The target was a glyoxalase/fosfomycin resistance/dioxygenase domain-containing protein: MNIYTTFGTNDLTRAVRFYDAVFAVLDQPRLPDWPEGWAGWGQDYDNGTGFWVCAPFDGSPASTGNGTMVGFPAKNAAQVRAFHAAGLAHGGTDAGGPGTRPYYGPDFYVAYLRDPDGNKISCFYYHYDPATDAGA

The starting antibody Fv (each chain numbered sequentially and prefixed H: or L:, with target residues left unprefixed) was: VH: EVQLQQSGAELVKPGASVKLSCTASGFTYNYFYMHWVKQRPEQGLEWIGRIDMGLGEVKYDPKFQGKATITADTSSNAAYLQLSSLTSEDTAVYFCARLGIDGSYWGQGTLVTVSS VL: DIVLTQSPASLAVSLGQRATISCRASESVTFLGMDLLHWYQQKPGQPPKLLIYRASNLESGIPTRFSGSGSRTDFTLTINPVEADDVATYYCQQAVLSPKAFGGGTKLEIK

Backbone model:
Amino acid sequence: MNIYTTFGTNDLTRAVRFYDAVFAVLDQPRLPDWPEGWAGWGQDYDNGTGFWVCAPFDGSPASTGNGTMVGFPAKNAAQVRAFHAAGLAHGGTDAGGPGTRPYYGPDFYVAYLRDPDGNKISCFYYHYDPATDAGA
Amino acid sequence: EVQLQQSGAELVKPGASVKLSCTASGFTYNYFYMHWVKQRPEQGLEWIGRIDMGLGEVKYDPKFQGKATITADTSSNAAYLQLSSLTSEDTAVYFCARLGIDGSYWGQGTLVTVSS
Amino acid sequence: DIVLTQSPASLAVSLGQRATISCRASESVTFLGMDLLHWYQQKPGQPPKLLIYRASNLESGIPTRFSGSGSRTDFTLTINPVEADDVATYYCQQAVLSPKAFGGGTKLEIK
Repeated sequence: MNIYTTFGTNDLTRAVRFYDAVFAVLDQPRLPDWPEGWAGWGQDYDNGTGFWVCAPFDGSPASTGNGTMVGFPAKNAAQVRAFHAAGLAHGGTDAGGPGTRPYYGPDFYVAYLRDPDGNKISCFYYHYDPATDAGA
Repeated sequence: EVQLQQSGAELVKPGASVKLSCTASGFTYNYFYMHWVKQRPEQGLEWIGRIDMGLGEVKYDPKFQGKATITADTSSNAAYLQLSSLTSEDTAVYFCARLGIDGSYWGQGTLVTVSS
Repeated sequence: DIVLTQSPASLAVSLGQRATISCRASESVTFLGMDLLHWYQQKPGQPPKLLIYRASNLESGIPTRFSGSGSRTDFTLTINPVEADDVATYYCQQAVLSPKAFGGGTKLEIK
């Protein structure tokens, strides 16, 4: 499934600095040129696939949706940890440290953040094996 | 109210450089592009380039690469257009503008006259 | 780069009649379903004045005799009825990608 997602922001420059930092960990540079007020990362599939931040279209302040979360896949657990650390260093807040969770399978390694606008995101790796994790 | 105020007219000699300014006020967002647009006498509008006022990133039309240098001062919400190695073909009105998805705002224009 | 081709380059219309100006883009100017194509009026010595944004939305304070239509690559500005105050040059402009291309302009005159 090729989809795009948007999160609202009240400070686009602040949001861009945060997302540049976390996506640099995942080797996802910001897409180079898009309409004013939008910033995007991820695959440029037919112009518009990926993850976007923008001011709300109606001009009202951005707000978060309870239960809304966007997850980003990592290549390994080290990237999940680095993603989480980069977000904390660039204006994000912790929403769940890197690791497995008892109610998920032992091979699902995940970290959670809130971006500077309070939007919830995760970074995850599906094939976690603690025997191969040098940083464990 | 959104306003773009540009610096005054310039009379310069060939080979010189000139630096034009544009100061924005009344914007509700702290992230936007400032565009520069050239219009020769009785000619059409040519897009020169734009700067991201928050991040300082610049993009140019290839034909102005090396001719134009766009900079900004985010603390004063001002953008600058420097034109180098001026020739008679640089005689034009230069506009700063916001060219967004919901419309546009334009400065009053700055006339640059290159005269030998 | 997106190239905008306006036609005609000049147009003479009788007062009270309809003027139609075309703008064709070399590639789609659509972003997430929005056609980011704007129309401007420019009179001598003045900056361009926004008439229509996103193909068909009338800017505040612009008379309803101005309208825009079209999508993706083919767009039209219509002035109906034409009044003496409408003598100007009209430009289309796309706001999708840099360079933010302008059409070559259409000069409207009263015949």

All structures and binding outcomes described here were computed predictions, and none was measured.

## Mutant 1

H:R50H/H:G54Q/L:F31L was predicted to be very harmful. In the starting design, H:Arg50 of CDR-H2 formed a salt bridge with Asp33, H:Gly54 grazed Thr13 and Arg17, and L:Phe31 of CDR-L1 rested against Trp34, Pro35, Trp38 and Trp52. The mutant could not be placed reliably on the target, so its contacts were unknown. Losing a charge pair and an aromatic ring was a plausible cause.

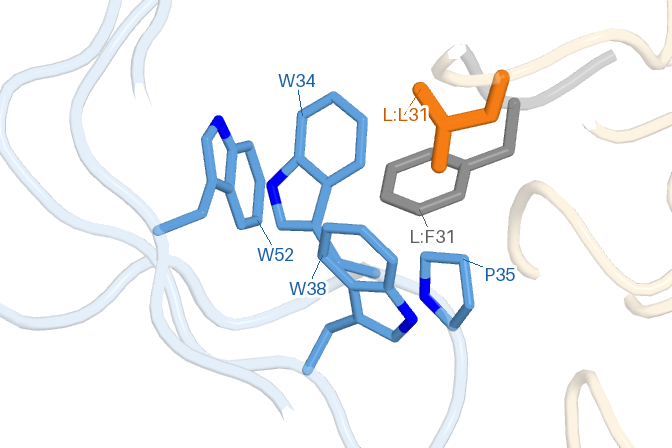
L:F31L beside target Trp34, Pro35, Trp38 and Trp52, with the old side chain gray, the new one orange and target residues blue. The close-ups each come from a single predicted structure, whose polar contacts are dashed; some don't hold up in repeat predictions, and the text doesn't count them.

## Mutant 2

L:L32F/L:D35Q/L:L97R was expected to be a stronger binder and became the parent sequence. L:Leu32 in CDR-L1 had lain against Tyr4 and Trp38; phenylalanine kept both and also reached Trp52. L:Gln35, like the aspartate before it, made no lasting contact, and L:Arg97 only brushed Asp33, as leucine had. A broader hydrophobic face against the aromatic cluster was the likeliest explanation, although L:L32F was not tested alone.

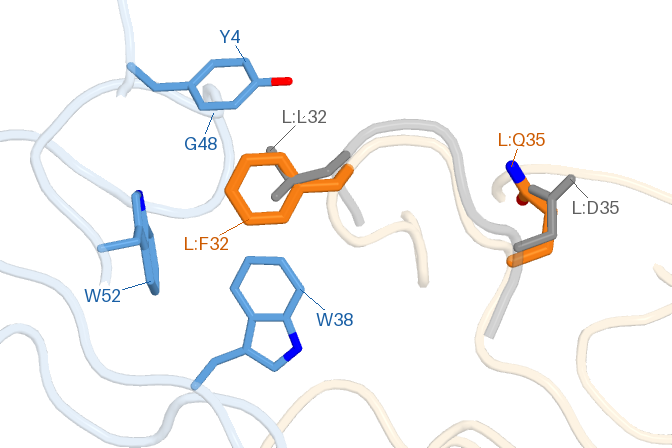
L:L32F and L:D35Q with target Tyr4, Trp38, Gly48 and Trp52.

## Mutant 3

H:G54T/H:G100E/L:R97Y was expected to be a much weaker binder than the new parent sequence. The replaced residues had made only glancing contacts: H:Gly54 with Thr13 and Arg17, H:Gly100 with Glu36, and L:Arg97 with Asp33. No dependable complex emerged. The glycine sites may have lacked room for side chains, or the more negative charge may have been unwelcome near two target acids.

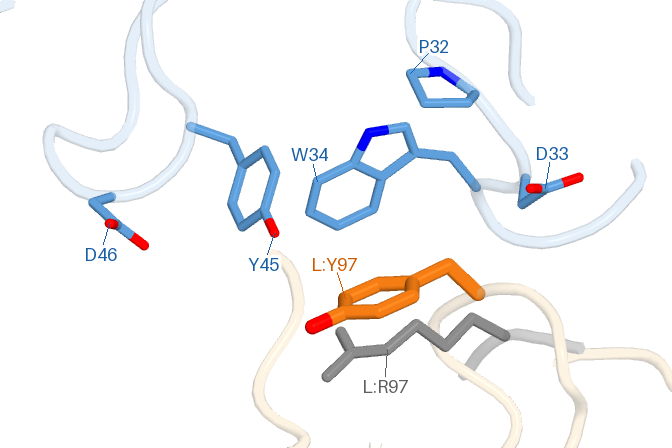
L:R97Y with target Pro32, Asp33, Trp34, Tyr45 and Asp46.

## Mutant 4

H:F32E/H:Y33F/L:S98W was predicted to be harmful. Removing the hydroxyl of H:Tyr33 in CDR-H1 cost a hydrogen bond to the Trp34 backbone, while tryptophan in place of L:Ser98 in CDR-L3 held Asp33 only through its own backbone. H:Glu32 put an acid near Glu36, where phenylalanine had packed. Glu36 gained a hydrogen bond from H:His35 but lost its salt bridge to H:Arg98, suggesting a poorer polar network overall.

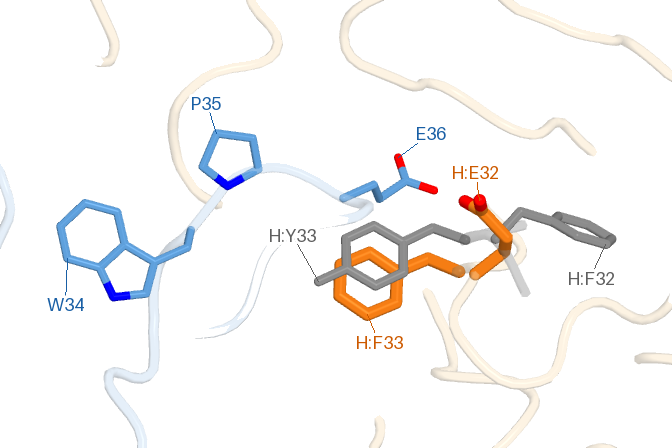
H:Y33F and H:F32E with target Trp34, Pro35 and Glu36.

## Mutant 5

With H:E57V/L:S98D, a weaker binder was expected. Valine abolished the salt bridge between H:Glu57 of CDR-H2 and Arg30. L:Asp98 made a backbone-to-backbone hydrogen bond with Asp33, but set a negative charge beside a carboxylate that serine had hydrogen-bonded. Both changes looked electrostatically unfavorable, and a salt bridge gained between H:Lys59 and Asp33 apparently did not compensate.

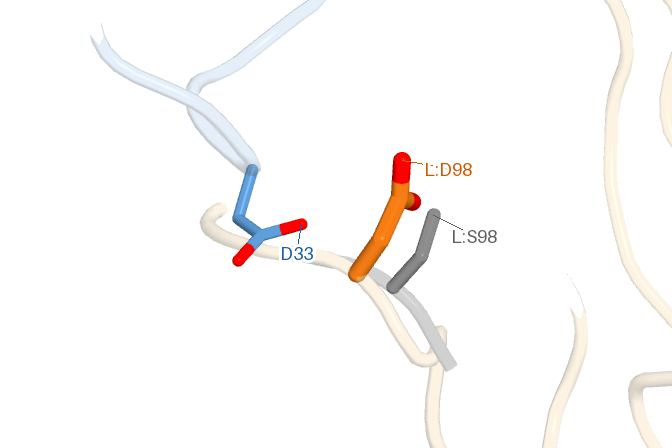
L:S98D with target Asp33.

## Mutant 6

The CDR-L1 pair L:F31M/L:L36Y was predicted to be harmful. In the parent sequence, L:Phe31 contacted Pro35, Trp38, Tyr45 and Trp52, whereas methionine reached only Trp34 and Pro35. L:Tyr36 sat against Pro35 as leucine had. The contacts therefore pointed toward L:F31M, perhaps because a flexible chain covered the aromatic cluster less well than a flat ring.

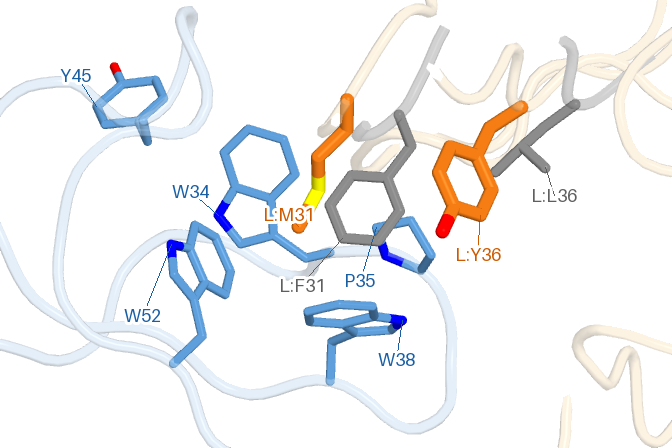
L:F31M and L:L36Y with target Trp34, Pro35, Trp38, Tyr45 and Trp52.

## Mutant 7

H:Y33K/H:R98H/L:F31W/L:A95M was predicted to be harmless, but offered no clear gain and was not kept. H:Lys33 preserved the hydrogen bond to the Trp34 backbone, and H:His98 in CDR-H3 replaced the Glu36 salt bridge with a hydrogen bond. L:Trp31 retained Pro35, Trp38 and Trp52, though not Tyr45, and L:Met95 gave up only a faint touch on Pro35. The replacements seemed to do most of their predecessors' work.

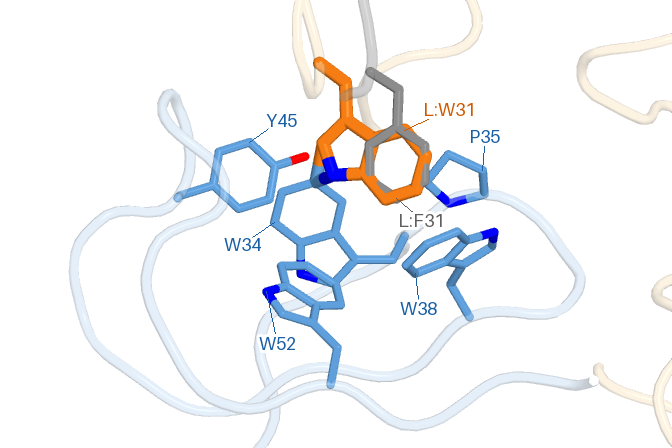
L:F31W with target Trp34, Pro35, Trp38, Tyr45 and Trp52.

## Mutant 8

L:F31H/L:R97W was expected to be a far weaker binder. L:Phe31 had nestled among Pro35 and three aromatic residues, and L:Arg97 had lightly touched Asp33. The mutant's placement was too uncertain to show what followed. Histidine may have been too small and polar for the hydrophobic patch, while tryptophan brought bulk without positive charge to a site near an acid.

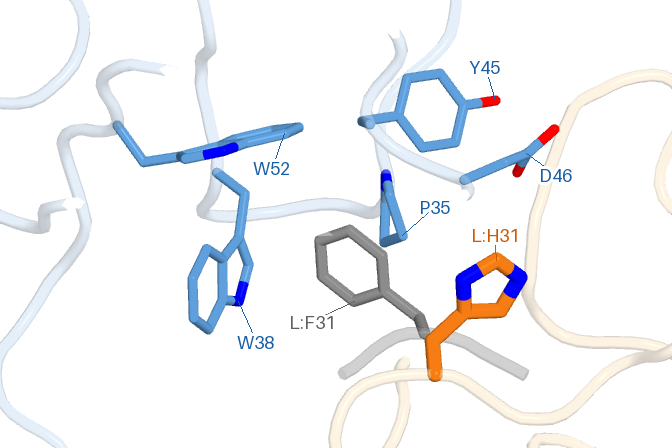
L:F31H, overlaid on the parent sequence's pose, with target Pro35, Trp38, Tyr45, Asp46 and Trp52.

## Mutant 9

H:Y29N/L:V96A was predicted to be helpful, and both substitutions entered the parent sequence. Neither H:Tyr29 nor its replacement in CDR-H1 had a stable target contact at this stage. L:Ala96 in CDR-L3 skimmed Asp33 and Pro35, much as valine had. Asp33 gained a salt bridge with H:Lys59 but lost its hydrogen bonds to L:Ser98. These contacts did not readily explain the improvement.

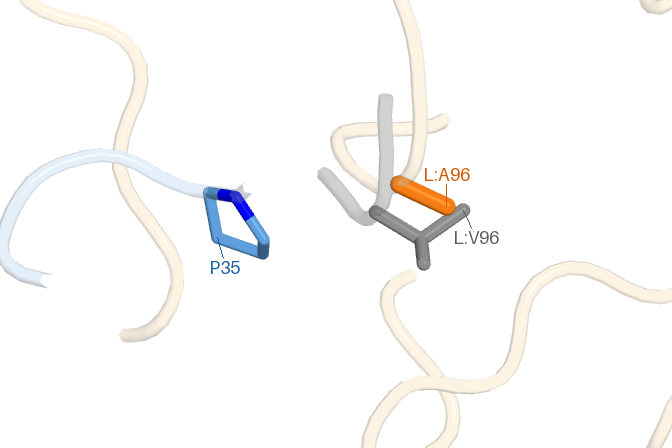
L:V96A with target Pro35.

## Mutant 10

H:F32Y/H:G56L/L:P99K was expected to give a stronger binder and was carried forward. L:Pro99 had made no lasting contact, but lysine lay against Asp33 and hydrogen-bonded to it through the binder backbone. Neighboring L:Ser98 regained its bonds to Asp33, although the H:Lys59 salt bridge and the packing of L:Leu36 against Pro35 lapsed. H:Tyr32 eased away from Glu36, and H:Leu56 stayed out of contact. Proline lacks a backbone NH, so replacing it may have helped CDR-L3 engage the aspartate, though no mutant isolated this effect.

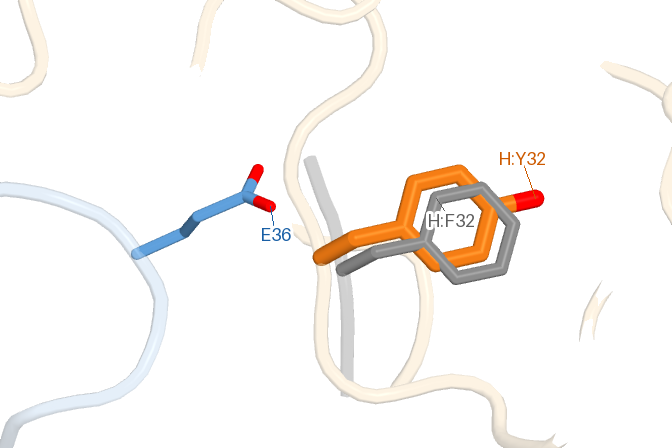
H:F32Y with target Glu36.

## Mutant 11

H:R98K/H:I101F/L:A96Y/L:S98N was predicted to be harmful. In CDR-H3, H:Lys98 kept the Glu36 salt bridge without arginine's packing, and H:Phe101 lost isoleucine's fit against Pro35. L:Tyr96 gained contact with Trp34, while L:Asn98 bonded to the Trp34 backbone in place of serine's side-chain bond to Asp33. H:Tyr33 also lost its hydrogen bond to Trp34. A looser fit around Pro35 and Glu36 may have outweighed the new contacts.

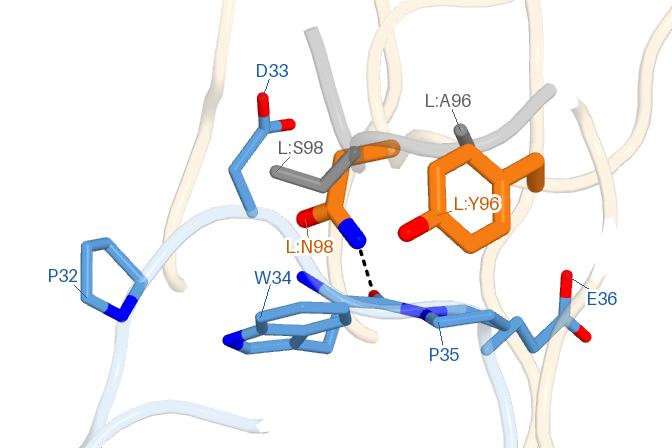
L:S98N and L:A96Y with target Pro32, Asp33, Trp34, Pro35 and Glu36.

## Mutant 12

H:N29E/H:Y33W/H:V58I/L:K100A was predicted to be helpful and became the parent sequence. Of the four sites, only H:33 contacted the target. Tryptophan there traded tyrosine's hydrogen bond for packing against Trp34, while keeping Pro35 and Glu36. Elsewhere, the H:Gly54 backbone bonded to Arg17, H:Tyr31 met Gly37 and L:Leu36 returned to Pro35, although L:Lys99 let go of Asp33. The larger ring plausibly covered the target loop better, but the other substitutions could have contributed indirectly.

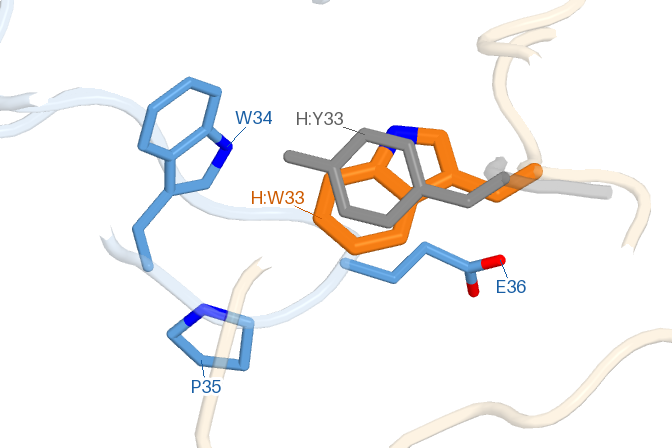
H:Y33W with target Trp34, Pro35 and Glu36.

## Mutant 13

H:Y32F/L:F32M/L:R97K/L:K99R was expected to be a comparable binder, and the parent sequence stood. L:Met32 kept Tyr4, Trp38 and Trp52 and exchanged Tyr45 for Gly48, suggesting that a long hydrophobic side chain could serve there without a ring. L:Lys97 stayed against Asp33 but lacked the salt bridge that arginine had by then formed. H:Phe32 still only grazed Glu36, and L:Arg99 made no persistent contact.

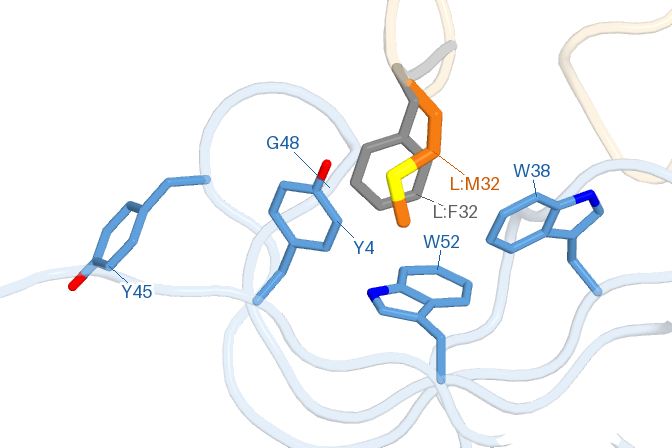
L:F32M with target Tyr4, Trp38, Tyr45, Gly48 and Trp52.

## Mutant 14

For H:W33E/H:M34L/H:S104A, the prediction was a weaker binder. H:Glu33 kept the backbone hydrogen bond to Glu36, but lost tryptophan's packing against Trp34 and Pro35 and put a like charge beside Glu36. The salt bridge from L:Arg97 to Asp33 also gave way to one from H:Lys59. The other two sites had no regular target contact before or after, making H:W33E the most likely cause.

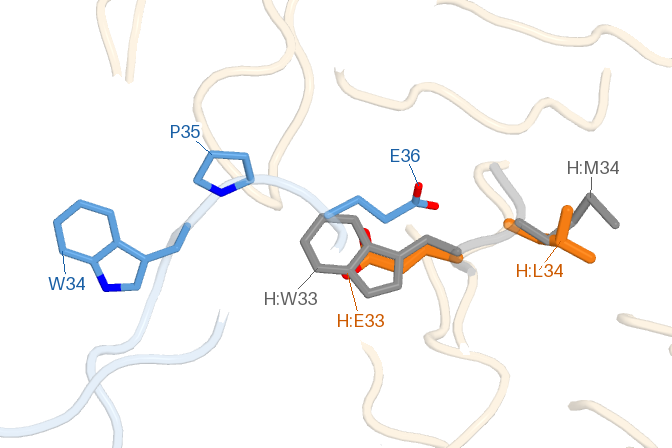
H:W33E and H:M34L with target Trp34, Pro35 and Glu36.

## Mutant 15

H:Y31M/L:F32Y/L:A95F/L:S98F was predicted to be severely harmful. L:Phe98 lost all of serine's hydrogen bonds to Asp33 and Trp34. H:Met31 in CDR-H1 kept Leu12 but lost Gly37, and L:Tyr32 gained a hydrogen bond to Trp52 but lost Trp38. L:Phe95, like alanine, scarcely reached Pro35. The loss of the serine's polar anchor probably mattered, with reduced packing possibly adding to it.

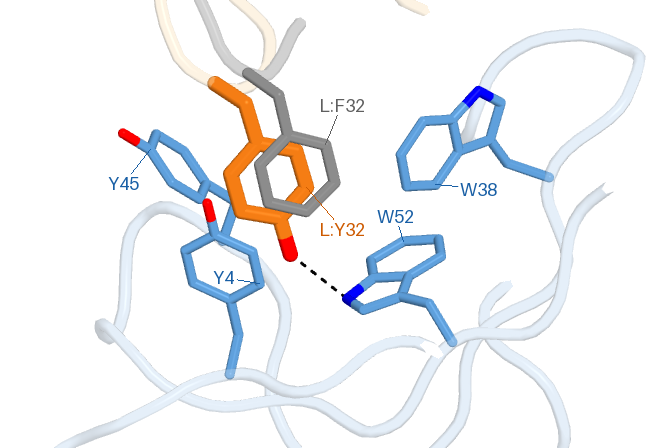
L:F32Y with target Tyr4, Trp38, Tyr45 and Trp52.

## Mutant 16

H:N30Q/L:F32V/L:L36M/L:S98N was expected to be a weaker binder. L:Val32 reached only Tyr4, abandoning Trp38, Tyr45 and Trp52. L:Met36 stayed against Pro35, although H:Ile101 lost that contact, and H:Gln30 gave up a marginal touch on Asn10. L:Asn98 still hydrogen-bonded to Asp33 but swapped a bond with Trp34 for one with the Pro32 backbone. Valine's short reach across the aromatic cluster seemed the clearest explanation.

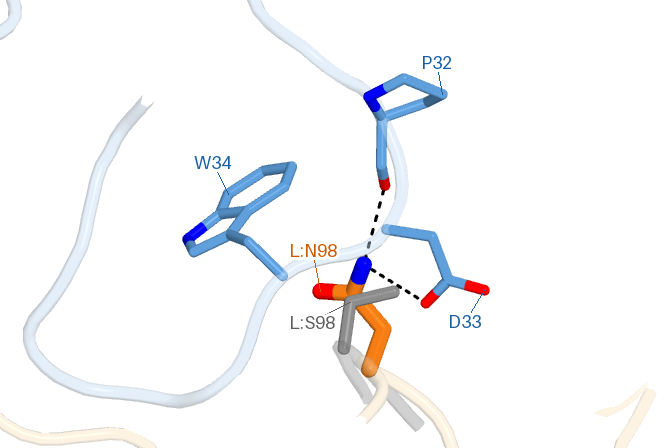
L:S98N with target Pro32, Asp33 and Trp34.

## The best design

Mutant 12, which built on mutants 2, 9 and 10, was the best overall. It was expected to be a much stronger binder than the starting design, and its interface was modelled with confidence. It carried H:Y29E/H:F32Y/H:Y33W/H:G56L/H:V58I and L:L32F/L:D35Q/L:V96A/L:L97R/L:P99K/L:K100A.

Its sequence was: VH: EVQLQQSGAELVKPGASVKLSCTASGFTENYYWMHWVKQRPEQGLEWIGRIDMGLLEIKYDPKFQGKATITADTSSNAAYLQLSSLTSEDTAVYFCARLGIDGSYWGQGTLVTVSS VL: DIVLTQSPASLAVSLGQRATISCRASESVTFFGMQLLHWYQQKPGQPPKLLIYRASNLESGIPTRFSGSGSRTDFTLTINPVEADDVATYYCQQAARSKAAFGGGTKLEIK

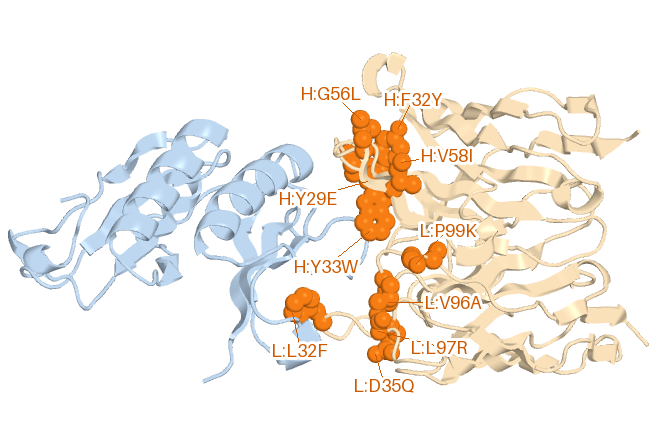
The final complex, with the target pale blue, the binder pale orange and side chains that differ from the start as orange spheres.

## What the predictions favored

The interface centered on the target loop from Asp33 to Glu36 and on the aromatic cluster of Tyr4, Trp38, Tyr45 and Trp52. Because every mutant combined substitutions, the preferences at single positions remained inferences.

Against the cluster, the predictions favored large hydrophobic side chains: phenylalanine or tryptophan at L:31, and phenylalanine or methionine at L:32. Along the loop, they favored tryptophan at H:33, with H:Ile101 and L:Leu36 against Pro35. The loop's acids were best met by positive or hydrogen-bonding partners: L:Ser98 and arginine or lysine at L:97 for Asp33, and H:Arg98 for Glu36, where histidine was also tolerated. H:Glu57 paired with Arg30, while H:Tyr31, H:Gly54 and H:Leu55 lined the helix spanning Leu12 to Arg17.

The predictions disfavored new acids near Asp33 or Glu36, leucine, methionine or histidine at L:31, and valine or tyrosine at L:32. Mutants with an aromatic residue at L:97 or a side chain at H:54 fared far worse, and every mutant that replaced L:Ser98 was expected to be a weaker binder.